Student: The target is a bacterial single-stranded DNA-binding protein, and the binder is a nanobody.

Target sequence: MNNVITNANGVKVKVRVYDIGDGEVDRYTIICVSDKGKDSSGLVYYPVFACSENPFHPQGIGIYVGDYYPYRRHSYDFGKRVKDLASLPEEVIKYIKIITT

Starting nanobody: QVQLQESGGGLVQPGGSLRLSCAASGRTSNILAMSWFRQAPGKEREFVATAYWSGDITFYADSVQGRFTVSRDNAKNTVYLQMNSLKPEDTAVYYCAIFLKYNRSREPDYWGQGTQVTVSS

Here is the predicted structure of the unmutated complex.
């Protein structure tokens, strides 16, 4: 389930977005699949960001929360996979377009 | 390892205007946003405005909406705050702040030392 979006630089990128539920400061988790890195051991990772419905508001600003390793088992509960990025609040879509540049 | 230098503060009459500048130097790769905060005597520091470093996104506190304009010059690593229609309640020390993209904190990564703005008749 690859979600493709055009970022603020006009580049098509892939993200995975999860929604843990209403009322959370870290409601949305964004895994930036196209912005992969490689650690000193050669393992691939993706940067991960989290935000609320209002990621640009100072009280709900989105943040970098670490890295996701696709070939490692993890126990994190990110919530429900968002299948259609168009269903996200407009401000969250704008935030995704900025962090993927 | 980022230094922020504010300038442009001063004394102005009500209804007047000032333009603040804040230049970032040092390790300035991956700027997410630069912001302005202010602190009046005896009050907590409050958010004023933010300019995001891409996408032409700005955000304002309700108390300054329509009177203040934040802008950026990416080539100079500088954010500006144009303050119009100034009121005595805008009197404060104005602080520049920077958010870097890959920091795990909701707090600004670095703060300037502040510049005094005084609006008095």
């Amino acid at each position: 389930m690859n979600n493709v979006i055009t970022n603020a630089n006009g580049v098509k990128v892939k993200v995975r977005v999860y929604d843990i539920g209403d009322g959370e400061v870290d409601r949305y988790t964004i895994i930036c699949v196209s912005d992969k890195g490689k650690d000193s051991s050669g393992l691939v990772y993706y940067p991960v960001f989290a935000c609320s419905e209002n990621p640009f508001h100072p009280q709900g600003i989105g943040i970098y929360v670490g890295d996701y390793y696709p070939y490692r088992r993890h126990s994190y509960d990110f919530g429900k996979r968002v299948k259609d990025l168009a269903s996200l609040p407009e401000e969250v879509i704008k935030y995704i377009k900025i962090i993927t540049t | 390892q980022v230094q922020l230098q504010e300038s442009g503060g001063g004394l102005v009459q009500p209804g007047g205007s000032l333009r603040l500048s804040c230049a970032a130097s040092g390790r300035t790769s991956n700027i997410l946003a630069m912001s302005w905060f202010r602190q009046a005597p005896g009050k907590e520091r409050e958010f004023v405005a933010t300019a995001y470093w891409s996408g032409d996104i700005t955000f304002y506190a309700d108390s300054v909406q329509g009177r203040f304009t934040v802008s950026r010059d990416n080539a100079k690593n500088t954010v500006y705050l144009q303050m119009n229609s100034l009121k005595p309640e805008d009197t404060a020390v104005y602080y520049c702040a920077i958010f870097l993209k890959y920091n795990r904190s909701r707090e600004p990564d670095y703060w300037g030392q502040g510049t005094q703005v005084t609006v008095s008749s």

Where do they meet?

Tutor: At a site spanning target strands, loops and a helix. Structures and outcomes here all come from computation, with nothing measured. Numbering runs sequentially along each chain, not by an antibody scheme. The binder's CDR3 loop lies across target Phe49, Ile61, Ile63 and Tyr64, while CDR2 and the framework meet target Phe56, His57 and Pro58.

Student: What does editing binder tyrosine 102 to isoleucine do?

Tutor: It is predicted to destabilize the complex greatly. In CDR3, Tyr102 hydrogen-bonds to target Asp35 and rests against Pro47, Phe49 and Tyr64. With isoleucine, no reliable binding arrangement emerges, perhaps because a short branched chain cannot replace the broad ring. The start remains the running best.

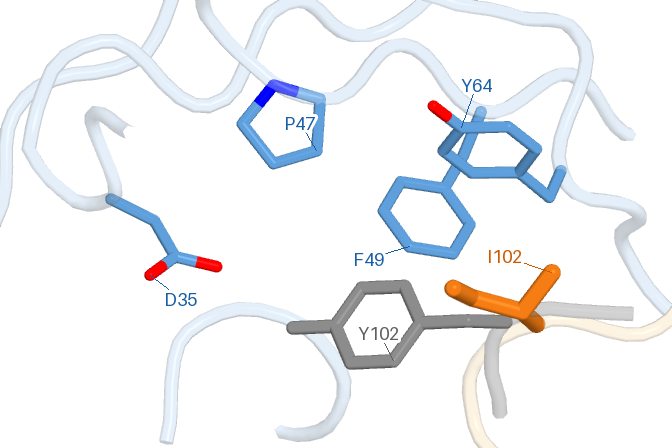
Binder tyrosine 102 (old side chain, gray) to isoleucine (new, orange), with target Asp35, Pro47, Phe49 and Tyr64 in blue. Dashes in these pictures mark polar contacts in a single prediction; the text counts only contacts that most of the models share.

Student: And its neighbour, asparagine 103 to valine?

Tutor: That is also predicted to destabilize the complex strongly, leaving the binder's placement uncertain. Asn103 only grazes target Ile63 and Tyr64, so its contacts do not explain so large an effect.

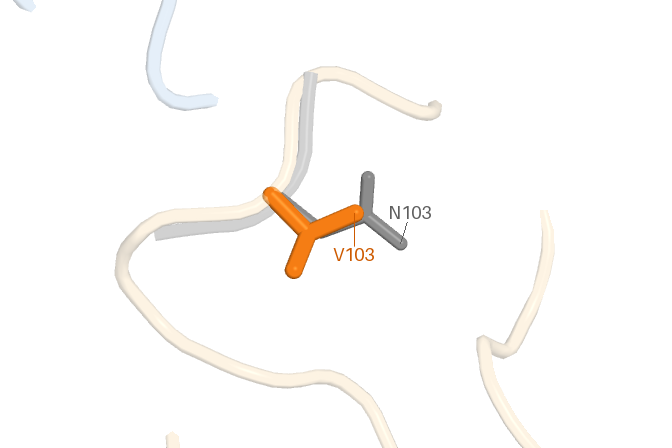
Binder asparagine 103 to valine, with no target residue near enough to draw.

Student: What about arginine 106 to lysine, also in CDR3?

Tutor: A large destabilization is predicted. Arg106 forms a salt bridge with target Asp26, hydrogen-bonds to the backbone of Ile61, and lies against Val25, Ile61 and Ile63. Lysine keeps the charge, yet the design cannot be placed with confidence. Arginine's longer reach and flat, hydrogen-bonding tip probably matter too.

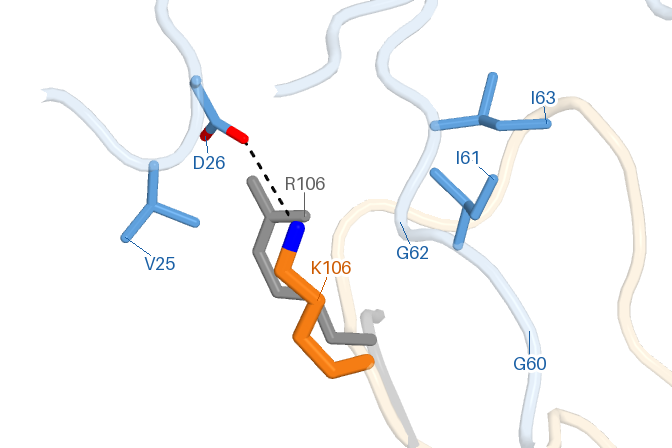
Binder arginine 106 to lysine, beside target Val25, Asp26, Ile61 and Ile63.

Student: Suppose CDR3 takes lysine 101 to leucine, serine 105 to methionine and arginine 106 to asparagine together.

Tutor: The combination is predicted to destabilize the complex severely, with no dependable pose. Binder Lys101 touches target Phe49 and Ile99 and hydrogen-bonds to the backbone of Ile99 and Thr101, which leucine's side chain cannot do. Binder Ser105 merely brushes target Ile63, and asparagine cannot replace the salt bridge of Arg106. No single edit can be blamed.

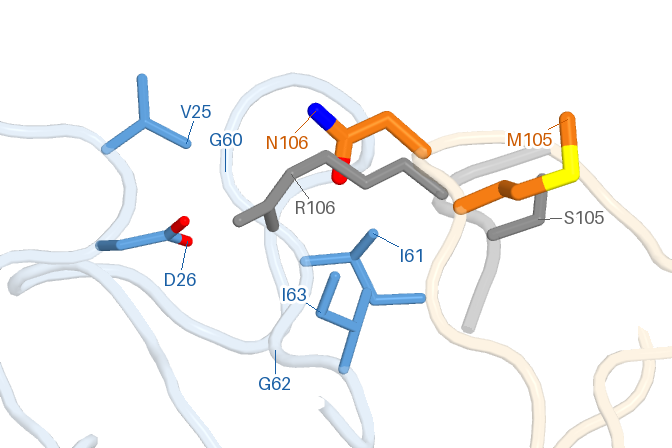
Binder arginine 106 to asparagine and serine 105 to methionine, laid onto the earlier pose near target Val25, Asp26, Ile61 and Ile63.

Student: How does tyrosine 52 to asparagine fare, in CDR2?

Tutor: It is predicted to stabilize the complex, and this design becomes the running best. Both side chains contact target Phe56, but the binder shifts. Its Leu32 now reaches target Phe56, Ile61 and Tyr95. In exchange, binder Ile57 leaves target Ile98, binder Phe59 leaves target Pro58, and binder Tyr102 loses its hydrogen bond to target Asp35. The smaller residue may let CDR1 settle onto a hydrophobic patch.

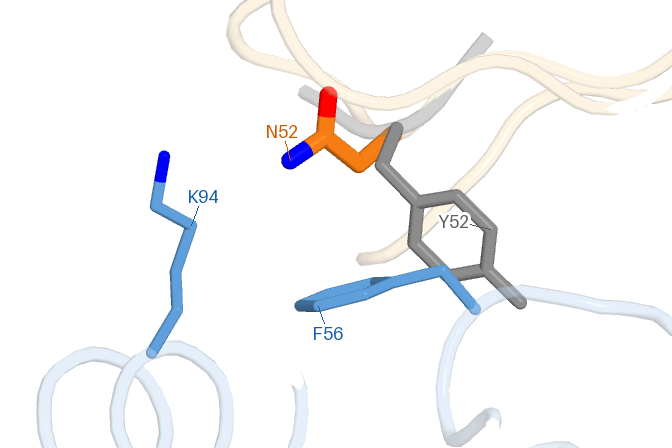
Binder tyrosine 52 to asparagine near target Phe56 and Lys94, with the old binder laid onto the new pose.

Student: From there, what about aspartate 56 to asparagine in the same loop?

Tutor: This is predicted to destabilize the complex sharply. Binder Asp56 sits against target Lys94, on the helix, and forms a salt bridge with it. Asparagine is similar in size but neutral, and gives no trustworthy pose, which suggests that the charge matters.

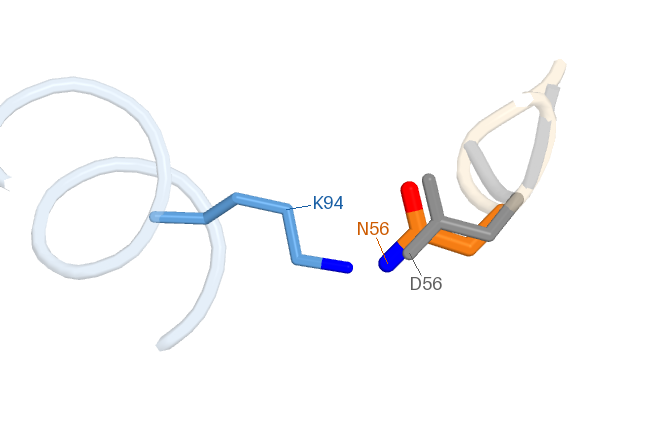
Binder aspartate 56 to asparagine, laid onto the earlier pose beside target Lys94.

Student: What if the binder takes isoleucine 31 to valine, leucine 32 to isoleucine and phenylalanine 59 to histidine?

Tutor: Together they are predicted to stabilize the complex, and all three join the running best. In CDR1, position 31 has no lasting target contact either way, while Ile32 keeps target Ile61 but gives up Phe56 and Tyr95. In CDR2, Phe59 touches target Asn54, Phe56, His57 and Glu91; histidine keeps Asn54 and His57 and hydrogen-bonds to Glu91. Binder Asp56 also loses its packing against target Lys94. A polar ring plausibly suits the glutamate better, but no edit is isolated here.

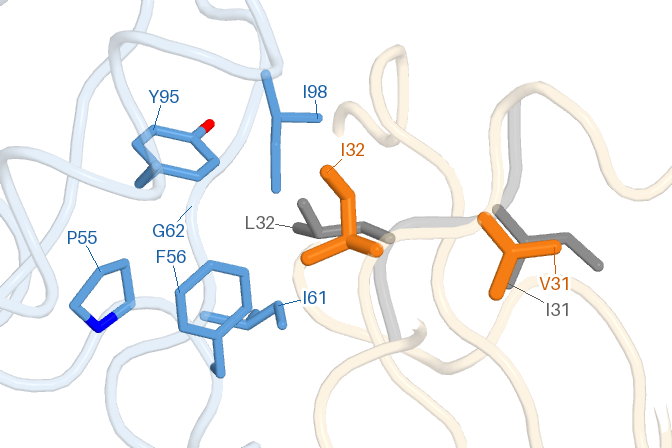
Binder leucine 32 to isoleucine and isoleucine 31 to valine, with target Phe56, Ile61, Tyr95 and Ile98.

Student: And binder asparagine 103 to arginine?

Tutor: The prediction is a much less stable complex. In the running best, the backbone of Asn103 hydrogen-bonds to that of target Tyr64. With arginine, the binder moves and the bond goes to target Gly66 instead. Pairing farther along the strand may suit the rest of the interface poorly.

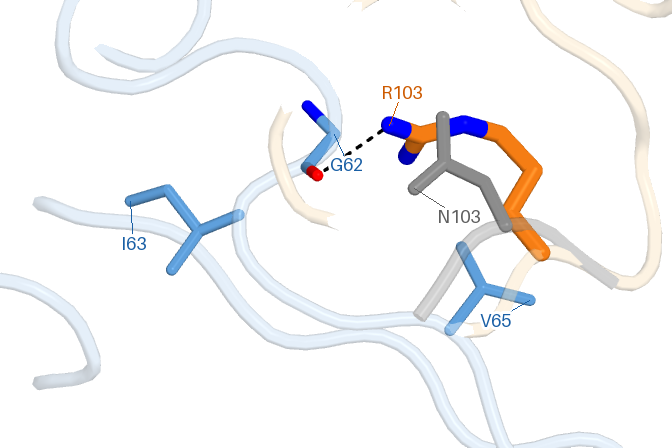
Binder asparagine 103 to arginine near target Gly62, Ile63 and Val65, with the old binder laid onto the new pose.

Student: How about a design with isoleucine 32 to methionine, isoleucine 57 to arginine and asparagine 103 to tyrosine?

Tutor: Those edits are predicted to destabilize the complex greatly, and the new contacts are uncertain. They alter the binder residues that meet target Ile61, the Phe56, Glu91 and Lys94 cluster, and the Tyr64 backbone, respectively. Arginine might be repelled by target Lys94, though the effects cannot be separated.

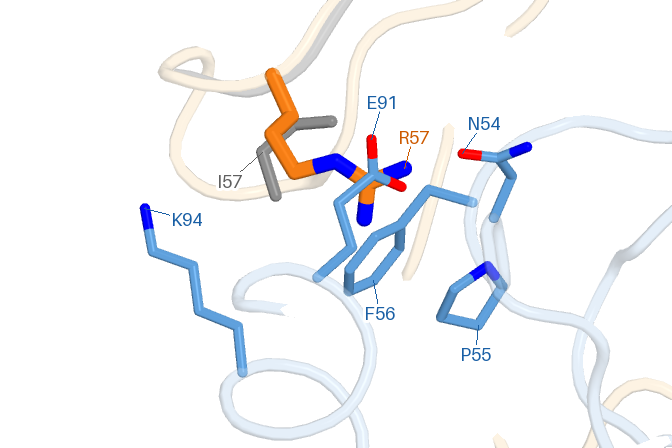
Binder isoleucine 57 to arginine, laid onto the earlier pose near target Phe56, Glu91 and Lys94.

Student: What does binder arginine 106 to asparagine do alone?

Tutor: Even alone, it is predicted to destabilize the complex strongly, with no clear docking position. Short, neutral asparagine probably cannot span target Val25, Ile61 and Ile63, and it offers Asp26 no salt bridge.

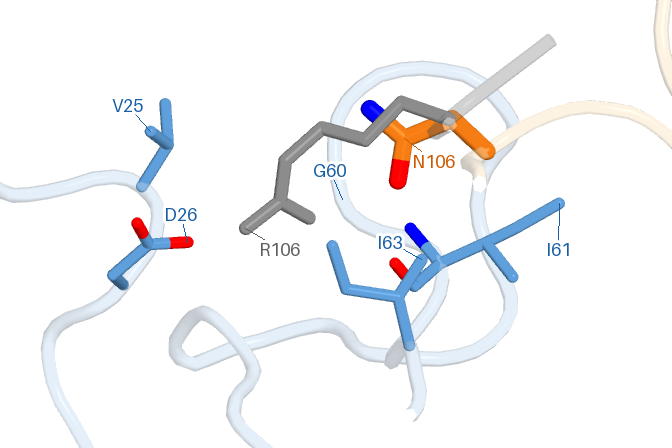
Binder arginine 106 to asparagine, with target Val25, Asp26, Ile61 and Ile63.

Student: And binder lysine 101 to methionine?

Tutor: A large loss of stability is predicted, and the pose is unresolved. Methionine could mimic lysine's hydrocarbon stem against target Phe49 and Ile99, but lacks the amino group that bonds to the target backbone. That polar tip seems important.

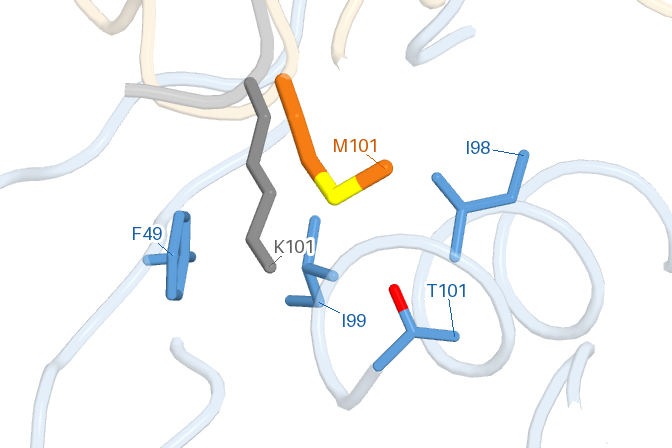
Binder lysine 101 to methionine, laid onto the earlier pose near target Phe49, Ile98, Ile99 and Thr101.

Student: What follows from binder isoleucine 32 to tyrosine, histidine 59 to leucine and asparagine 103 to isoleucine?

Tutor: They are predicted to destabilize the complex severely, leaving no reliable arrangement. Leucine cannot make histidine's hydrogen bond to target Glu91, tyrosine may crowd target Ile61, and isoleucine may disturb the backbone pairing with target Tyr64. Any of these could contribute.

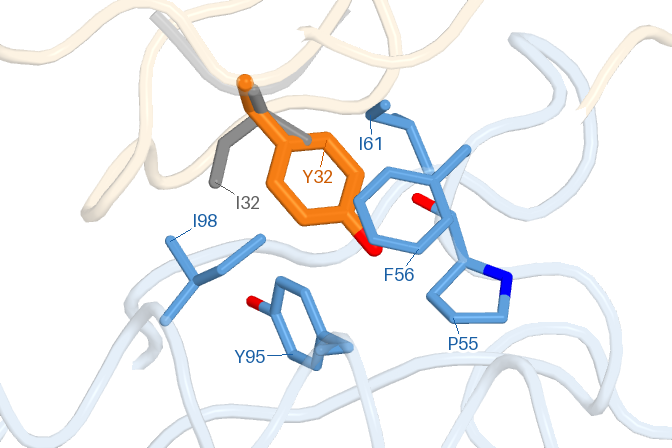
Binder isoleucine 32 to tyrosine, laid onto the earlier pose near target Phe56, Ile61 and Tyr95.

Student: How does asparagine 103 to valine behave in the current running best?

Tutor: Again it is predicted to destabilize the complex greatly, with the binder's position in doubt. The bond to target Tyr64 uses backbone atoms that valine also has, so the side chain may act indirectly. Asparagine readily adopts turn shapes that most residues find costly.

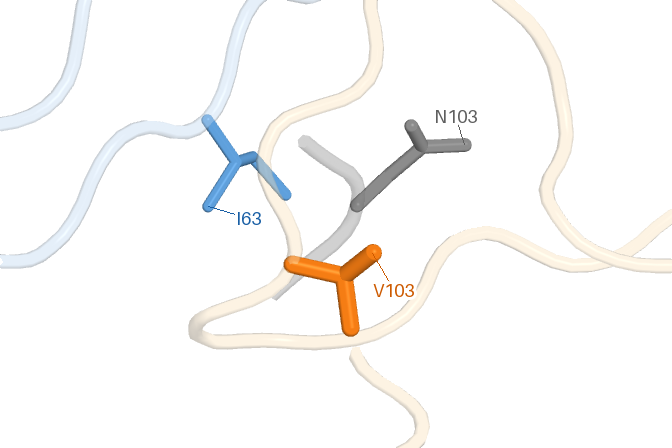
Binder asparagine 103 to valine, beside target Ile63.

Student: What about serine 54 to proline, in CDR2?

Tutor: This edit is predicted to stabilize the complex and is carried into the running best. Neither residue holds a contact with the target, but nearby binder Asp56 regains its packing against target Lys94. Proline restricts the backbone, so it may hold the loop in a suitable shape.

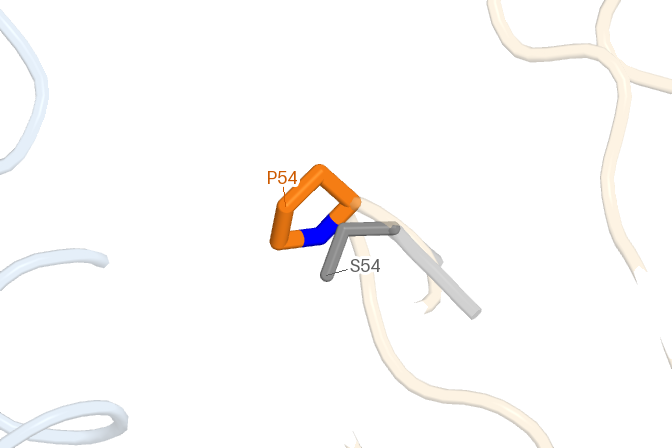
Binder serine 54 to proline, with no target residue close enough to show.

Student: With that proline in place, what does binder asparagine 103 to valine do?

Tutor: It is still predicted to destabilize the complex strongly. Valine only skims target Tyr64, without the backbone hydrogen bond. Binder Ile32 also loses a contact with target Tyr95 that it makes in the running best. This fits the idea that asparagine shapes CDR3 for pairing with the strand.

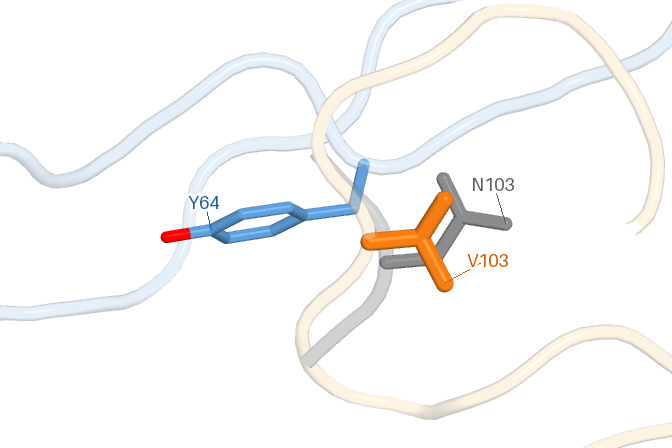
Binder asparagine 103 to valine beside target Tyr64, with the old binder laid onto the new pose.

Student: And binder tyrosine 102 to glutamine?

Tutor: That is predicted to destabilize the complex by a wide margin. Tyrosine lies against target Phe49 and Tyr64, which glutamine hardly reaches. Binder Ile32 also parts from target Tyr95, and binder Thr50 loses both target Pro58 and its hydrogen bond to the Phe56 backbone. Taken with the isoleucine result, this suggests that these target rings favor an aromatic partner.

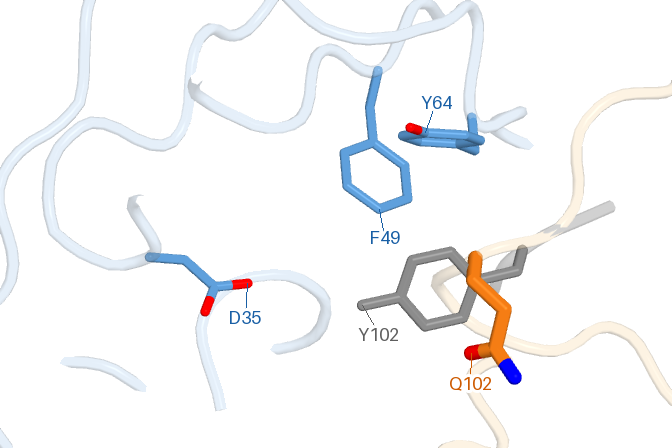
Binder tyrosine 102 to glutamine, with target Asp35, Phe49 and Tyr64.

Student: What about binder isoleucine 32 to leucine, asparagine 52 to tyrosine and serine 105 to glycine?

Tutor: The set is predicted to destabilize the complex greatly, and no convincing pose is found. Binder Ile32 contacts target Ile61 and Tyr95, binder Asn52 meets target Phe56, and binder Ser105 brushes target Ile63. Restoring tyrosine may undo the earlier shift, and glycine may loosen CDR3, but their shares are unknown.

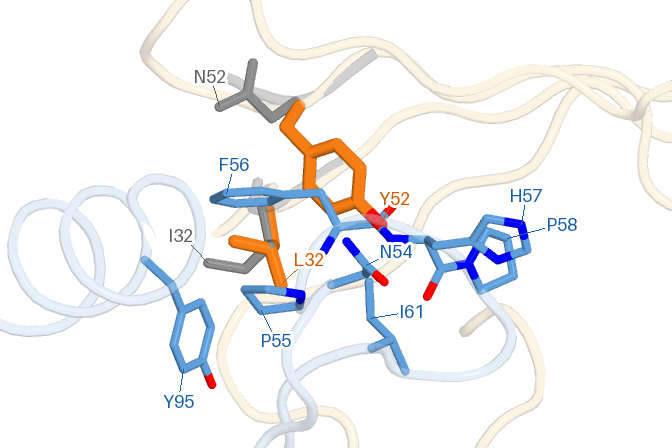
Binder isoleucine 32 to leucine and asparagine 52 to tyrosine, laid onto the earlier pose near target Phe56, Pro58, Ile61 and Tyr95.

Student: Which design is best overall?

Tutor: The one carrying isoleucine 31 to valine, leucine 32 to isoleucine, tyrosine 52 to asparagine, serine 54 to proline and phenylalanine 59 to histidine. Its complex is predicted to be far more stable than the starting one, with a confidently modelled interface.

Final sequence: QVQLQESGGGLVQPGGSLRLSCAASGRTSNVIAMSWFRQAPGKEREFVATANWPGDITHYADSVQGRFTVSRDNAKNTVYLQMNSLKPEDTAVYYCAIFLKYNRSREPDYWGQGTQVTVSS

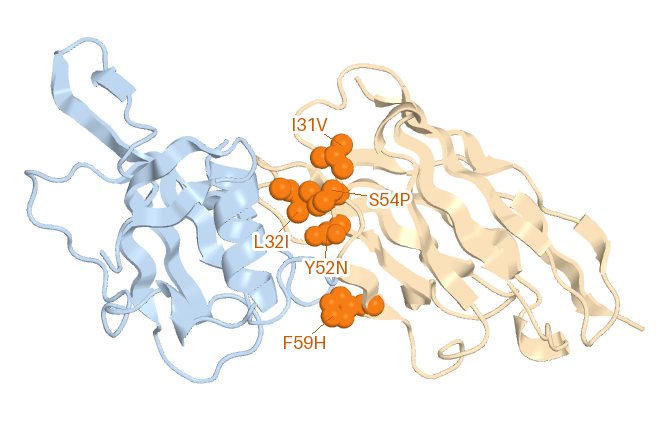
The final complex, with the target pale blue, the binder pale orange and side chains that differ from the start as orange spheres.

Student: So what does this target want from a binder?

Tutor: In CDR3, the predictions favor Lys101 for reaching the backbone of target Ile99, aromatic Tyr102 against target Phe49 and Tyr64, Asn103 for backbone pairing with target Tyr64, and Arg106 for bridging to target Asp26 while covering Val25, Ile61 and Ile63.

In CDR2, they favor compact Asn52 beside target Phe56, proline at 54, and negative Asp56 facing target Lys94. Hydrophobic binder residues at 32 and 57, and His59 bonding to target Glu91, also fit, though their support comes only from contacts and combined edits. Framework Phe37 and Phe47 cover target Pro58 but are untested.

The predictions argue against tyrosine at binder position 52, losing the ring at 102, or replacing Asn103. They also disfavor seemingly mild swaps that change a charged tip: asparagine at 56, methionine at 101 and lysine at 106.